Student: Which surface of the target, a bacterial DUF3224 domain-containing protein, does the binder cover?

The target sequence is MLHARGEFDVQVTPKELDGPAEDPDLGRLAIVKQLRGDLVGTGHGQMLAAGGPDKGAGGYVAIERITGTLNGKEGSFVLQHRGTMDASGYDMLVTVVPGSGTGDLGGIRGTLEILIEDGKHRYDFEYQLP

The starting binder, an 85-residue minibinder, is QEEEEEEDFEEVKLVVKKNGKKLGEFTLNLKNLTNKKGLNAFLAFIYIQLEKSAKDKEDYEAYKEIFKQLEEQIEEIVKEYKKKQ

In silico complex, binder last:
Amino acid sequence: MLHARGEFDVQVTPKELDGPAEDPDLGRLAIVKQLRGDLVGTGHGQMLAAGGPDKGAGGYVAIERITGTLNGKEGSFVLQHRGTMDASGYDMLVTVVPGSGTGDLGGIRGTLEILIEDGKHRYDFEYQLP
Amino acid sequence: QEEEEEEDFEEVKLVVKKNGKKLGEFTLNLKNLTNKKGLNAFLAFIYIQLEKSAKDKEDYEAYKEIFKQLEEQIEEIVKEYKKKQ
């Protein structure tokens, strides 16, 4: 198992949901990330969400492509997210979509942990290559 | 084994305002915030909620600072809760 650590900035932008029926709790957001450290690059993706901190319960899914340089290897890969929150707990899971690696990152697999410290987003990416 | 009502006072609500305008209300379930994974997930959810509410560059800068202050407050509240356990 290999490790990559660093920081990132993230911007989320609300987008309209497609479809005729509306649930006011549902949302779609565009995601943009700028990553630094062992993984240098950008991320672009989409999020679907329901609820949130102001309701004390919620969840989201997201999918995003990261493009850049990982420990000196150039390419891209896709991350998939699932997050949940309620009175019983808070959780996030971020993993590489199988088969999504390109360039020098072909065959990449892994799990990324998001950490929040001093108002900053950090990552700890545990991964492997064939 | 269940413990009623005693665990209910382990909630803290934070109301965030700027110039009298409410930006958000966040319920902290303290027992769920004592581990690092839970705290990180909760803070990530708060960040997303604040940023998506920003309407211009002034909001964006203000909400970044508010998030930093919230993180500090939440960590202190959790720290004090842990000391009583």
């Amino acid at each position: 198992m290999l490790h990559a650590r660093g920081e990132f900035d993230v911007q989320v932008t609300p987008k309209e949901l497609d479809g005729p029926a509306e649930d006011p709790d549902l949302g779609r957001l565009a995601i943009v990330k700028q990553l630094r450290g062992d993984l240098v690059g950008t991320g672009h993706g989409q999020m679907l969400a329901a609820g949130g901190p102001d309701k004390g319960a919620g969840g989201y899914v997201a999918i995003e492509r990261i493009t850049g340089t990982l420990n000196g290897k150039e390419g891209s890969f896709v991350l998939q997210h699932r997050g949940t929150m309620d009175a019983s707990g808070y959780d996030m899971l971020v993993t590489v979509v199988p088969g999504s690696g390109t360039g020098d990152l072909g065959g990449i697999r892994g799990t990324l942990e998001i950490l929040i410290e001093d108002g900053k987003h950090r990552y700890d990416f545990e991964y492997q290559l064939p | 084994q269940e413990e009623e009502e005693e665990e209910d006072f382990e909630e803290v609500k934070l109301v965030v305002k700027k110039n009298g305008k409410k930006l958000g209300e966040f319920t902290l379930n303290l027992k769920n915030l004592t581990n690092k994974k839970g705290l990180n997930a909760f803070l990530a959810f708060i960040y997303i909620q604040l940023e998506k509410s920003a309407k211009d560059k002034e909001d964006y800068e203000a909400y970044k600072e508010i998030f930093k202050q919230l993180e500090e407050q939440i960590e202190e509240i959790v720290k004090e809760y842990k000391k009583k356990q």

Tutor: It covers several strands and their neighbouring loops. The binder's second helix lies across target V10, Y60, M85, Y90 and M92, with the target's P53 loop on one flank and its D118 loop on the other. Every structure and binding effect here is computed, so however believable, none is a measurement.

Student: In the binder, Q49 touches target P53 and hydrogen-bonds to the D54 backbone, while E51 touches target Q11. Could Q to F at position 49, with E to R at position 51, boost predicted binding?

Tutor: No, the pair is predicted to weaken binding. The mutant has no reliable placement on the target, so the contacts can't tell us which mutation matters.

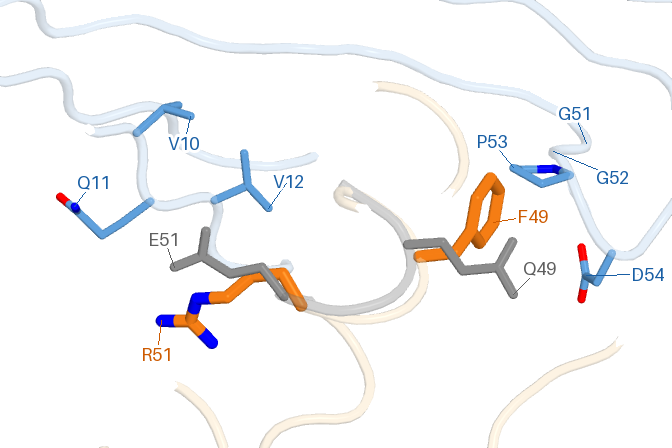
Q to F at position 49 and E to R at position 51, overlaid on the earlier pose near target Q11, P53 and D54, with old side chains gray, new ones orange and target residues blue. Dashes in these pictures mark polar contacts in a single prediction; the text goes by what most predictions agree on, which may be fewer bonds.

Student: Binder N32, Y47 and Q49 hydrogen-bond to the target backbone at A87, V10 and D54 respectively; binder Y60 has no steady contact. Do N to A at position 32, Y to L at position 47, Q to H at position 49 and Y to W at position 60 loosen the hold?

Tutor: Yes, the predicted hold is greatly reduced, with no clear pose. Disturbing three hydrogen-bonding side chains together may be too much.

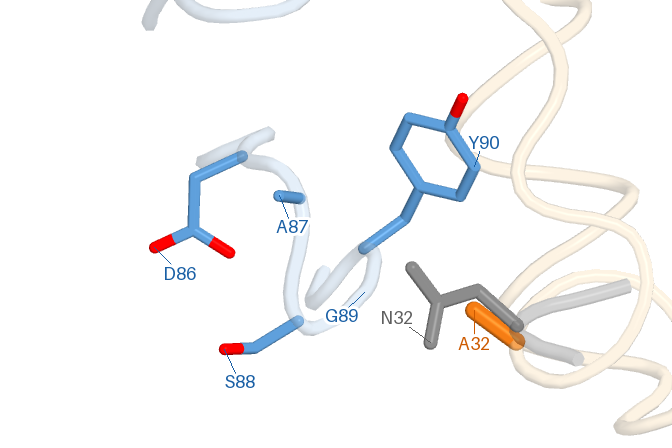
N to A at position 32, beside target A87, G89 and Y90.

Student: Binder Y47 also packs against target V10 and H121, and E71 hydrogen-bonds to the backbone of target D118 and G119. What happens with Y to F at position 47 and E to T at position 71?

Tutor: Predicted binding improves, making this the current lead. Both positions give up their hydrogen bonds but stay in contact, and binder F45 gains target G58 and G59. The ring at 47 may matter more than its hydroxyl, and T71 removes a negative charge beside target D118, though neither mutation is isolated.

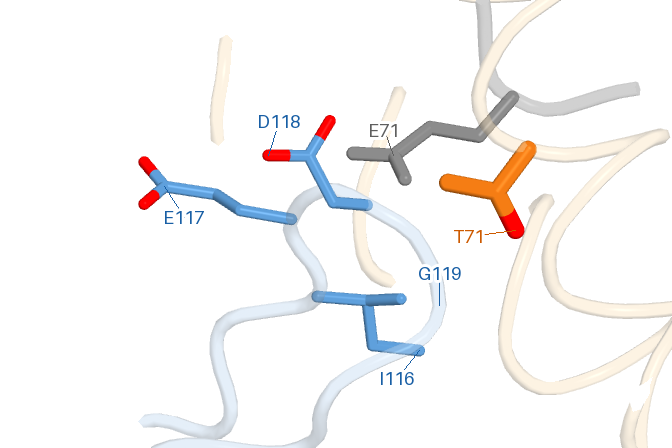
E to T at position 71, beside target D118 and G119.

Student: Binder T27 grazes target P53 and Y90, N40 hydrogen-bonds to the target's I114 and I116 backbone, Q49 meets target P53 and D54, and E72 lies near target D118. Could T to Q at position 27, N to D at position 40, Q to F at position 49 and E to K at position 72 strengthen modelled binding?

Tutor: Yes, they are predicted to, and all four enter the current lead. Q27 makes a backbone-to-backbone hydrogen bond with target P53 and touches G56. D40 keeps only the I116 bond, F49 rests on P53 and D54, and K72 removes a like-charge pairing with D118. Better fit to the loop and less repulsion may both contribute. F49 also appears in the first mutant, which is predicted to be weaker, so context matters.

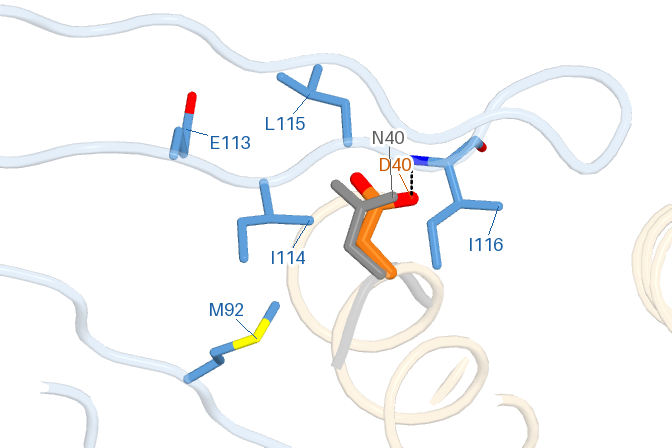
N to D at position 40, beside target I114, L115 and I116.

Student: Binder N32 now hydrogen-bonds to the target's D86 and A87 backbone, and L43 touches target I116. Do N to K at position 32 and L to N at position 43 weaken the hold?

Tutor: No, the modelled hold becomes firmer, and this is now the current lead. K32 bonds to the target's S88 backbone and lies along S88, G89 and Y90, while N43 still touches I116. Binder K68 and K72 gain contact with target D118. Lysine's reach may suit the S88 loop, but the credit belongs to the pair.

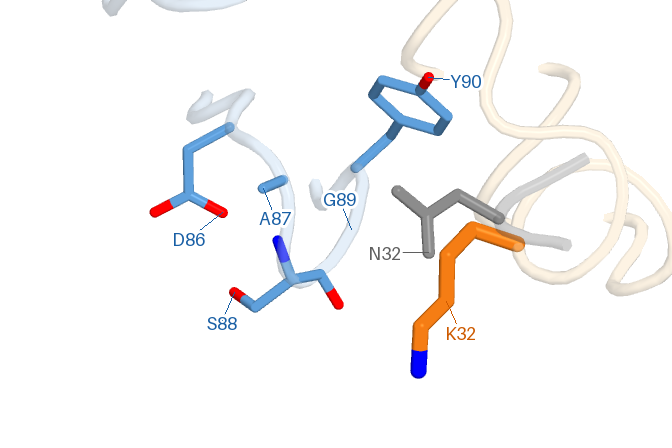
N to K at position 32, beside target S88, G89 and Y90.

Student: Binder F45 nestles among target G58, G59, Y60, G83, T84 and M85, and K68 touches target D118. What happens with F to M at position 45 and K to E at position 68?

Tutor: Predicted binding gets weaker. M45 loses G58 and G59, and E68 trades D118 for G119 and a salt bridge with target K120. Glycines leave the backbone exposed, and a flat ring probably covers it better than a flexible chain.

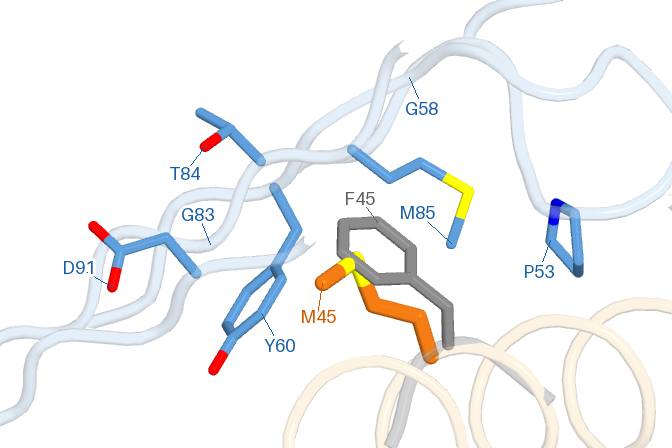
F to M at position 45, among target G58, Y60 and M85.

Student: At those same contacts, could F to S at position 45 and K to R at position 68 boost computed binding?

Tutor: No, they are expected to reduce it sharply, and no dependable pose emerges. Arginine keeps the charge, so suspicion falls on serine, which is too small to fill the ring's place.

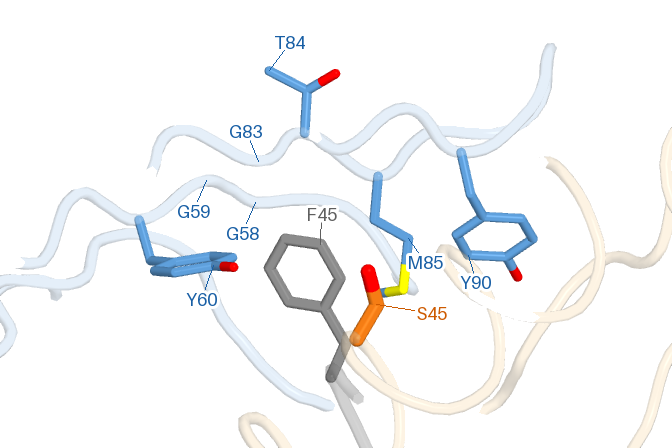
F to S at position 45, among target G58, G59, Y60 and M85.

Student: Binder E25 brushes target P53 and D54, K36 brushes target L115 to E117, A41 meets target Y90 and D91, and K52 meets target L29. Do E to D at position 25, K to R at position 36, A to L at position 41 and K to Y at position 52 loosen the hold?

Tutor: Yes, the predicted hold is far weaker, and the placement uncertain. Leucine may crowd a spot that suits alanine, though the other mutations could contribute.

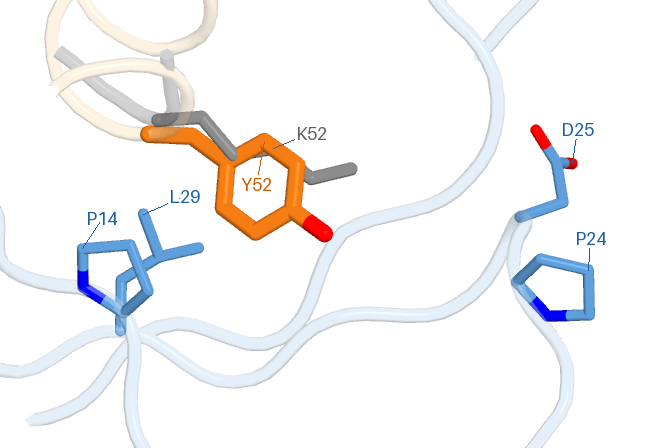
K to Y at position 52, overlaid on the earlier pose near target P14 and L29.

Student: Binder G38 hardly reaches target Y90, and F47 rests against target V10 and H121. What happens with G to S at position 38 and F to L at position 47?

Tutor: Computed binding gets much weaker. S38 gains a hydrogen bond to the Y90 backbone, but L47 only skims V10 and H121, and contacts shift around the target's P53 loop. Both mutants with L47 fare badly, suggesting that this position needs a ring's reach.

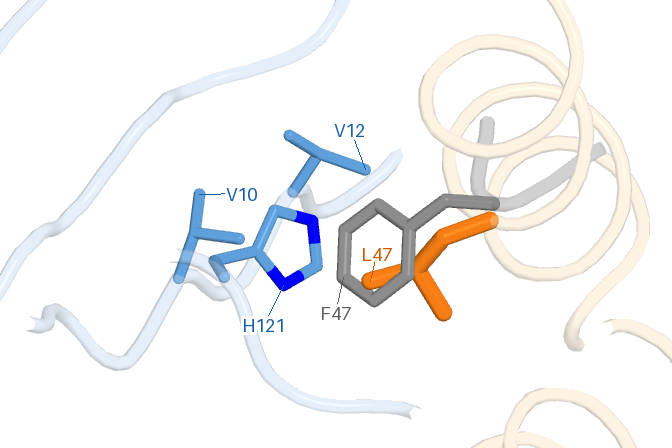
F to L at position 47, beside target V10, V12 and H121.

Student: Binder F26 touches target P53 and D54, L33 and G38 face target Y90, and I48 touches target M47 and Y60. Could F to L at position 26, L to E at position 33, G to D at position 38 and I to R at position 48 raise predicted affinity?

Tutor: No, predicted affinity falls steeply, with no settled pose. Three new charges on largely nonpolar surfaces would be costly to bury.

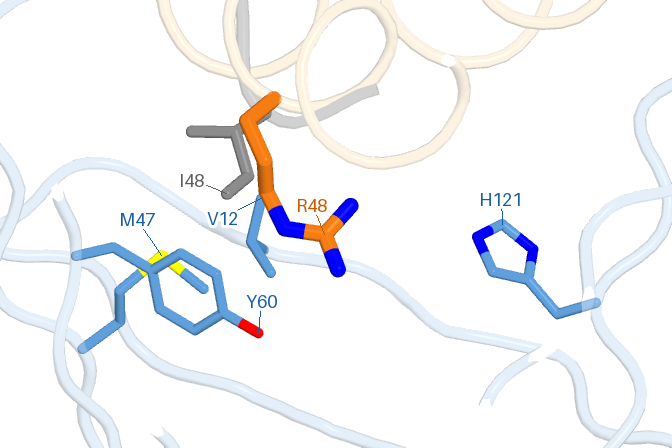
I to R at position 48, overlaid on the earlier pose near target M47 and Y60.

Student: Binder L33 meets target Y90, and F42 spans target P53, M85 and Y90. Do L to F at position 33 and F to L at position 42, plus E to D at position 25 and K to R at position 36 at those lightly touching sites, reduce the hold?

Tutor: Yes, the modelled hold drops greatly, and the pose is unclear. Moving a ring from 42 to 33 may spoil the fit around Y90, though the other two mutations also feature in an earlier mutant that fares badly.

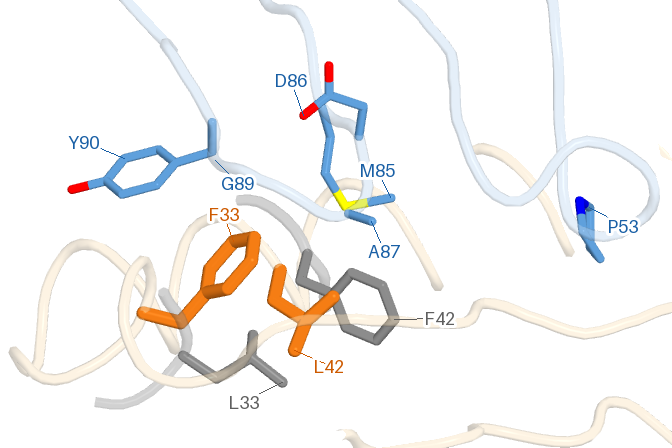
L to F at position 33 and F to L at position 42, near target P53, M85 and Y90.

Student: Binder I46 leans on target P53, and K52 on target L29. What happens with I to Q at position 46 and K to N at position 52?

Tutor: Predicted binding gets far weaker, without a trustworthy pose. Both target residues are nonpolar, and amides probably cover them less well than isoleucine or lysine's long carbon chain.

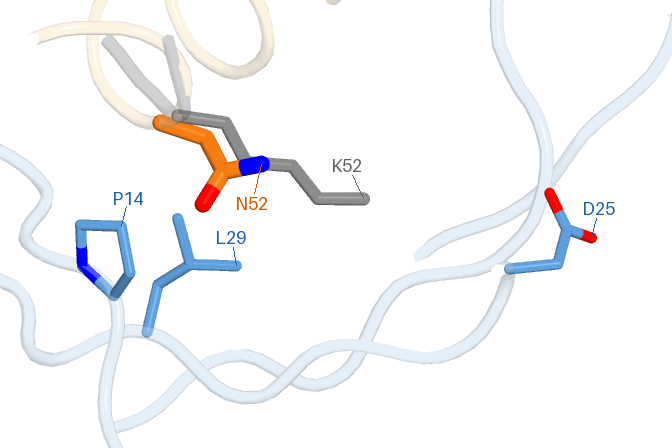
K to N at position 52, overlaid on the earlier pose near target P14 and L29.

Student: Binder L33 touches target Y90, and E75 sits near the like charge of target D118. Could L to F at position 33 and E to R at position 75 boost modelled binding?

Tutor: No, they are predicted to cut it severely, leaving the placement unresolved. Relieving repulsion sounds helpful, but F33 recurs here and may be too bulky beside Y90.

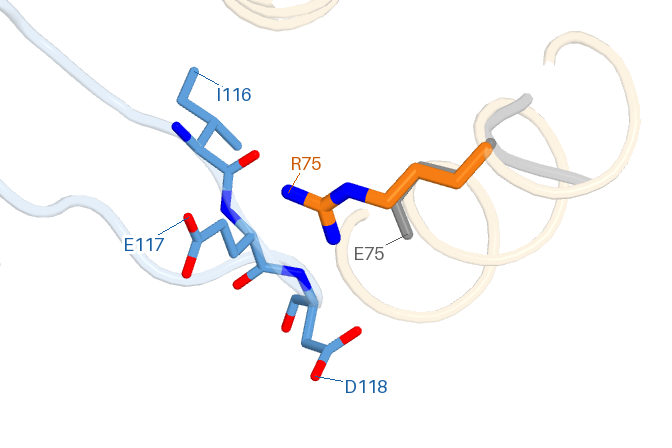
E to R at position 75, overlaid on the earlier pose near target D118.

Student: Binder K32 follows the target's S88 loop, and F67 touches target I116, G119 and H121. Do K to T at position 32 and F to H at position 67 loosen the hold?

Tutor: Yes, the expected hold is much reduced, with no firm pose. Threonine may fall short of the loop, and histidine is a more polar partner for I116.

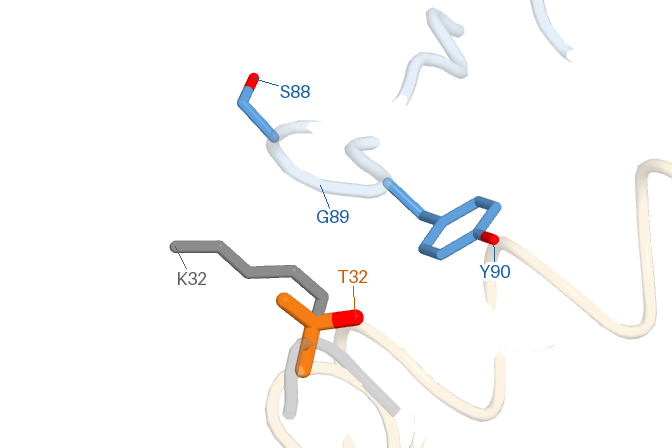
K to T at position 32, beside target S88, G89 and Y90.

Student: With binder L33 against target Y90 and I48 against target M47 and Y60, what happens with L to R at position 33 and I to A at position 48?

Tutor: Predicted binding weakens greatly, and no convincing pose appears. A charge at one nonpolar contact and a gap at another could each explain it.

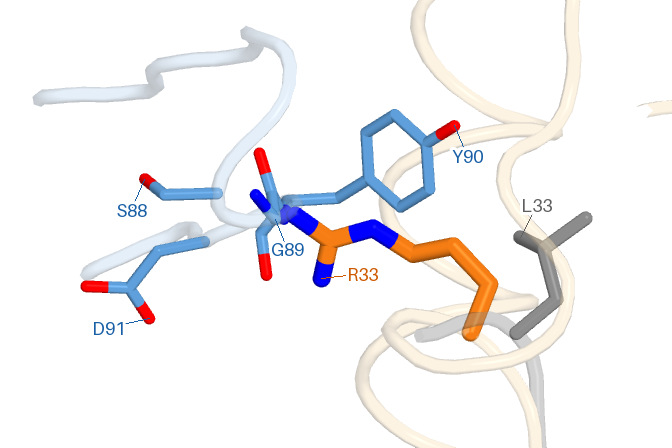
L to R at position 33, overlaid on the earlier pose near target Y90.

Student: Binder F45 fills the patch by target Y60 and M85, and E75 neighbours target D118. Could F to R at position 45 and E to P at position 75 improve computed affinity?

Tutor: No, computed affinity plunges, and the placement is doubtful. Arginine would bury a charge, while proline could disrupt the binder's third helix.

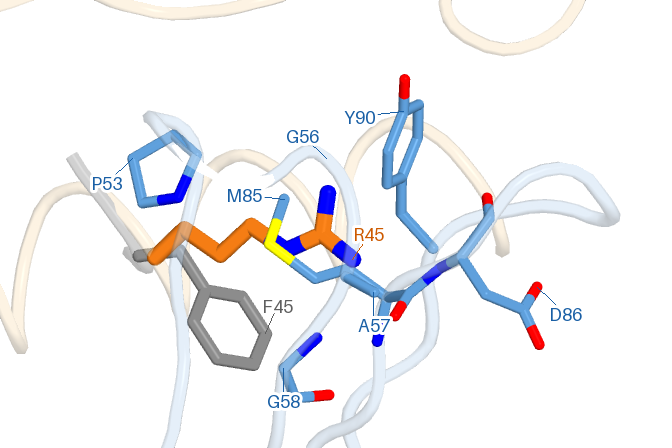
F to R at position 45, overlaid on the earlier pose near target G58 and M85.

Student: Binder N43 touches target I116, and A44 touches target M92. Do N to W at position 43 and A to R at position 44 weaken the hold?

Tutor: Yes, the computed hold is far poorer, with no reliable pose. Two large side chains probably lack room where the helix lies close to the target.

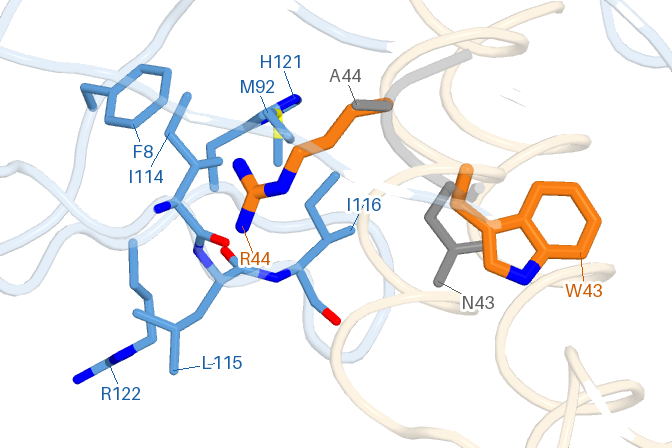
N to W at position 43 and A to R at position 44, overlaid on the earlier pose near target M92 and I116.

Student: Binder F26 and F49 touch target P53 and D54, N29 hydrogen-bonds with target A87 and Y90, and K36 grazes target L115 to E117. What happens with F to Y at position 26, N to I at position 29, K to F at position 36 and F to W at position 49?

Tutor: Predicted binding gets much weaker, and the pose is uncertain. Isoleucine cannot make a side-chain hydrogen bond, and larger rings may crowd the P53 loop.

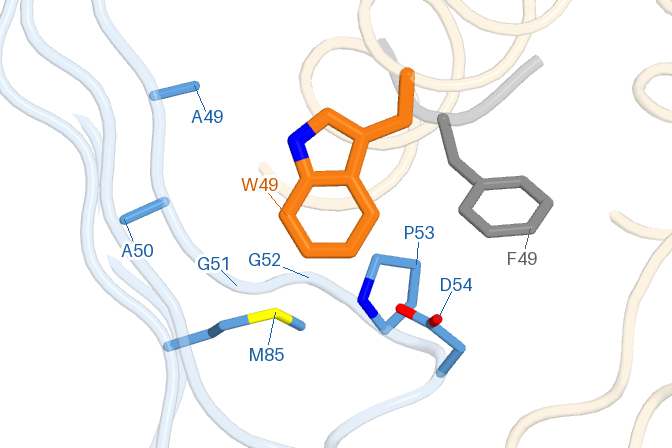
F to W at position 49, overlaid on the earlier pose near target P53 and D54.

Student: At those same loop contacts, could F to L at position 26 and N to A at position 29 boost predicted binding?

Tutor: No, they are expected to reduce it greatly, again without a clear pose. Losing the ring on target P53 or the amide near A87 could be responsible; neither mutation is isolated.

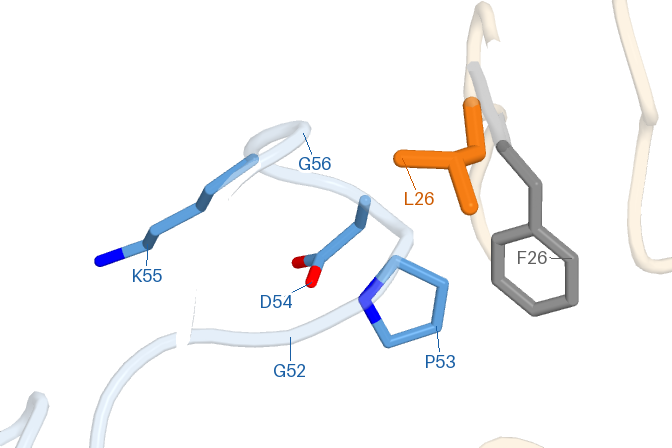
F to L at position 26, overlaid on the earlier pose near target P53 and D54.

Student: Which design comes out best overall?

Tutor: The current lead, carrying Q27, K32, D40, N43, F47, F49, T71 and K72. Its modelled interface is confident, and it is predicted to bind far better than the start.

Its sequence is QEEEEEEDFEEVKLVVKKNGKKLGEFQLNLKKLTNKKGLDAFNAFIFIFLEKSAKDKEDYEAYKEIFKQLTKQIEEIVKEYKKKQ

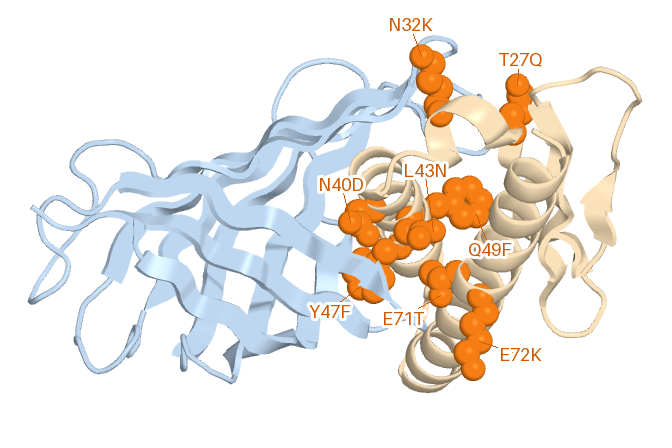
The final complex, with the target pale blue, the binder pale orange and side chains that differ from the start as orange spheres.

Student: So what does this target want from a binder?

Tutor: The predictions favor a close-fitting, largely nonpolar second helix. That means binder F45 over target G58, Y60 and M85, F47 against target V10 and H121, and I48 against target M47 and Y60, with small alanines at 41 and 44. Binder F26, F42, I46 and F49 surround target P53, L33 meets target Y90, and F67 covers target I116.

At the edges, they favor binder Q27, N29, K32, D40 and T71 hydrogen-bonding to the target's backbone, and neutral or positive side chains at 68, 71 and 72 near target D118. Because the mutations come in groups, each preference is an inference. Taken together, the predictions argue against shrinking the central rings, enlarging tightly placed side chains and putting charges on the nonpolar contacts.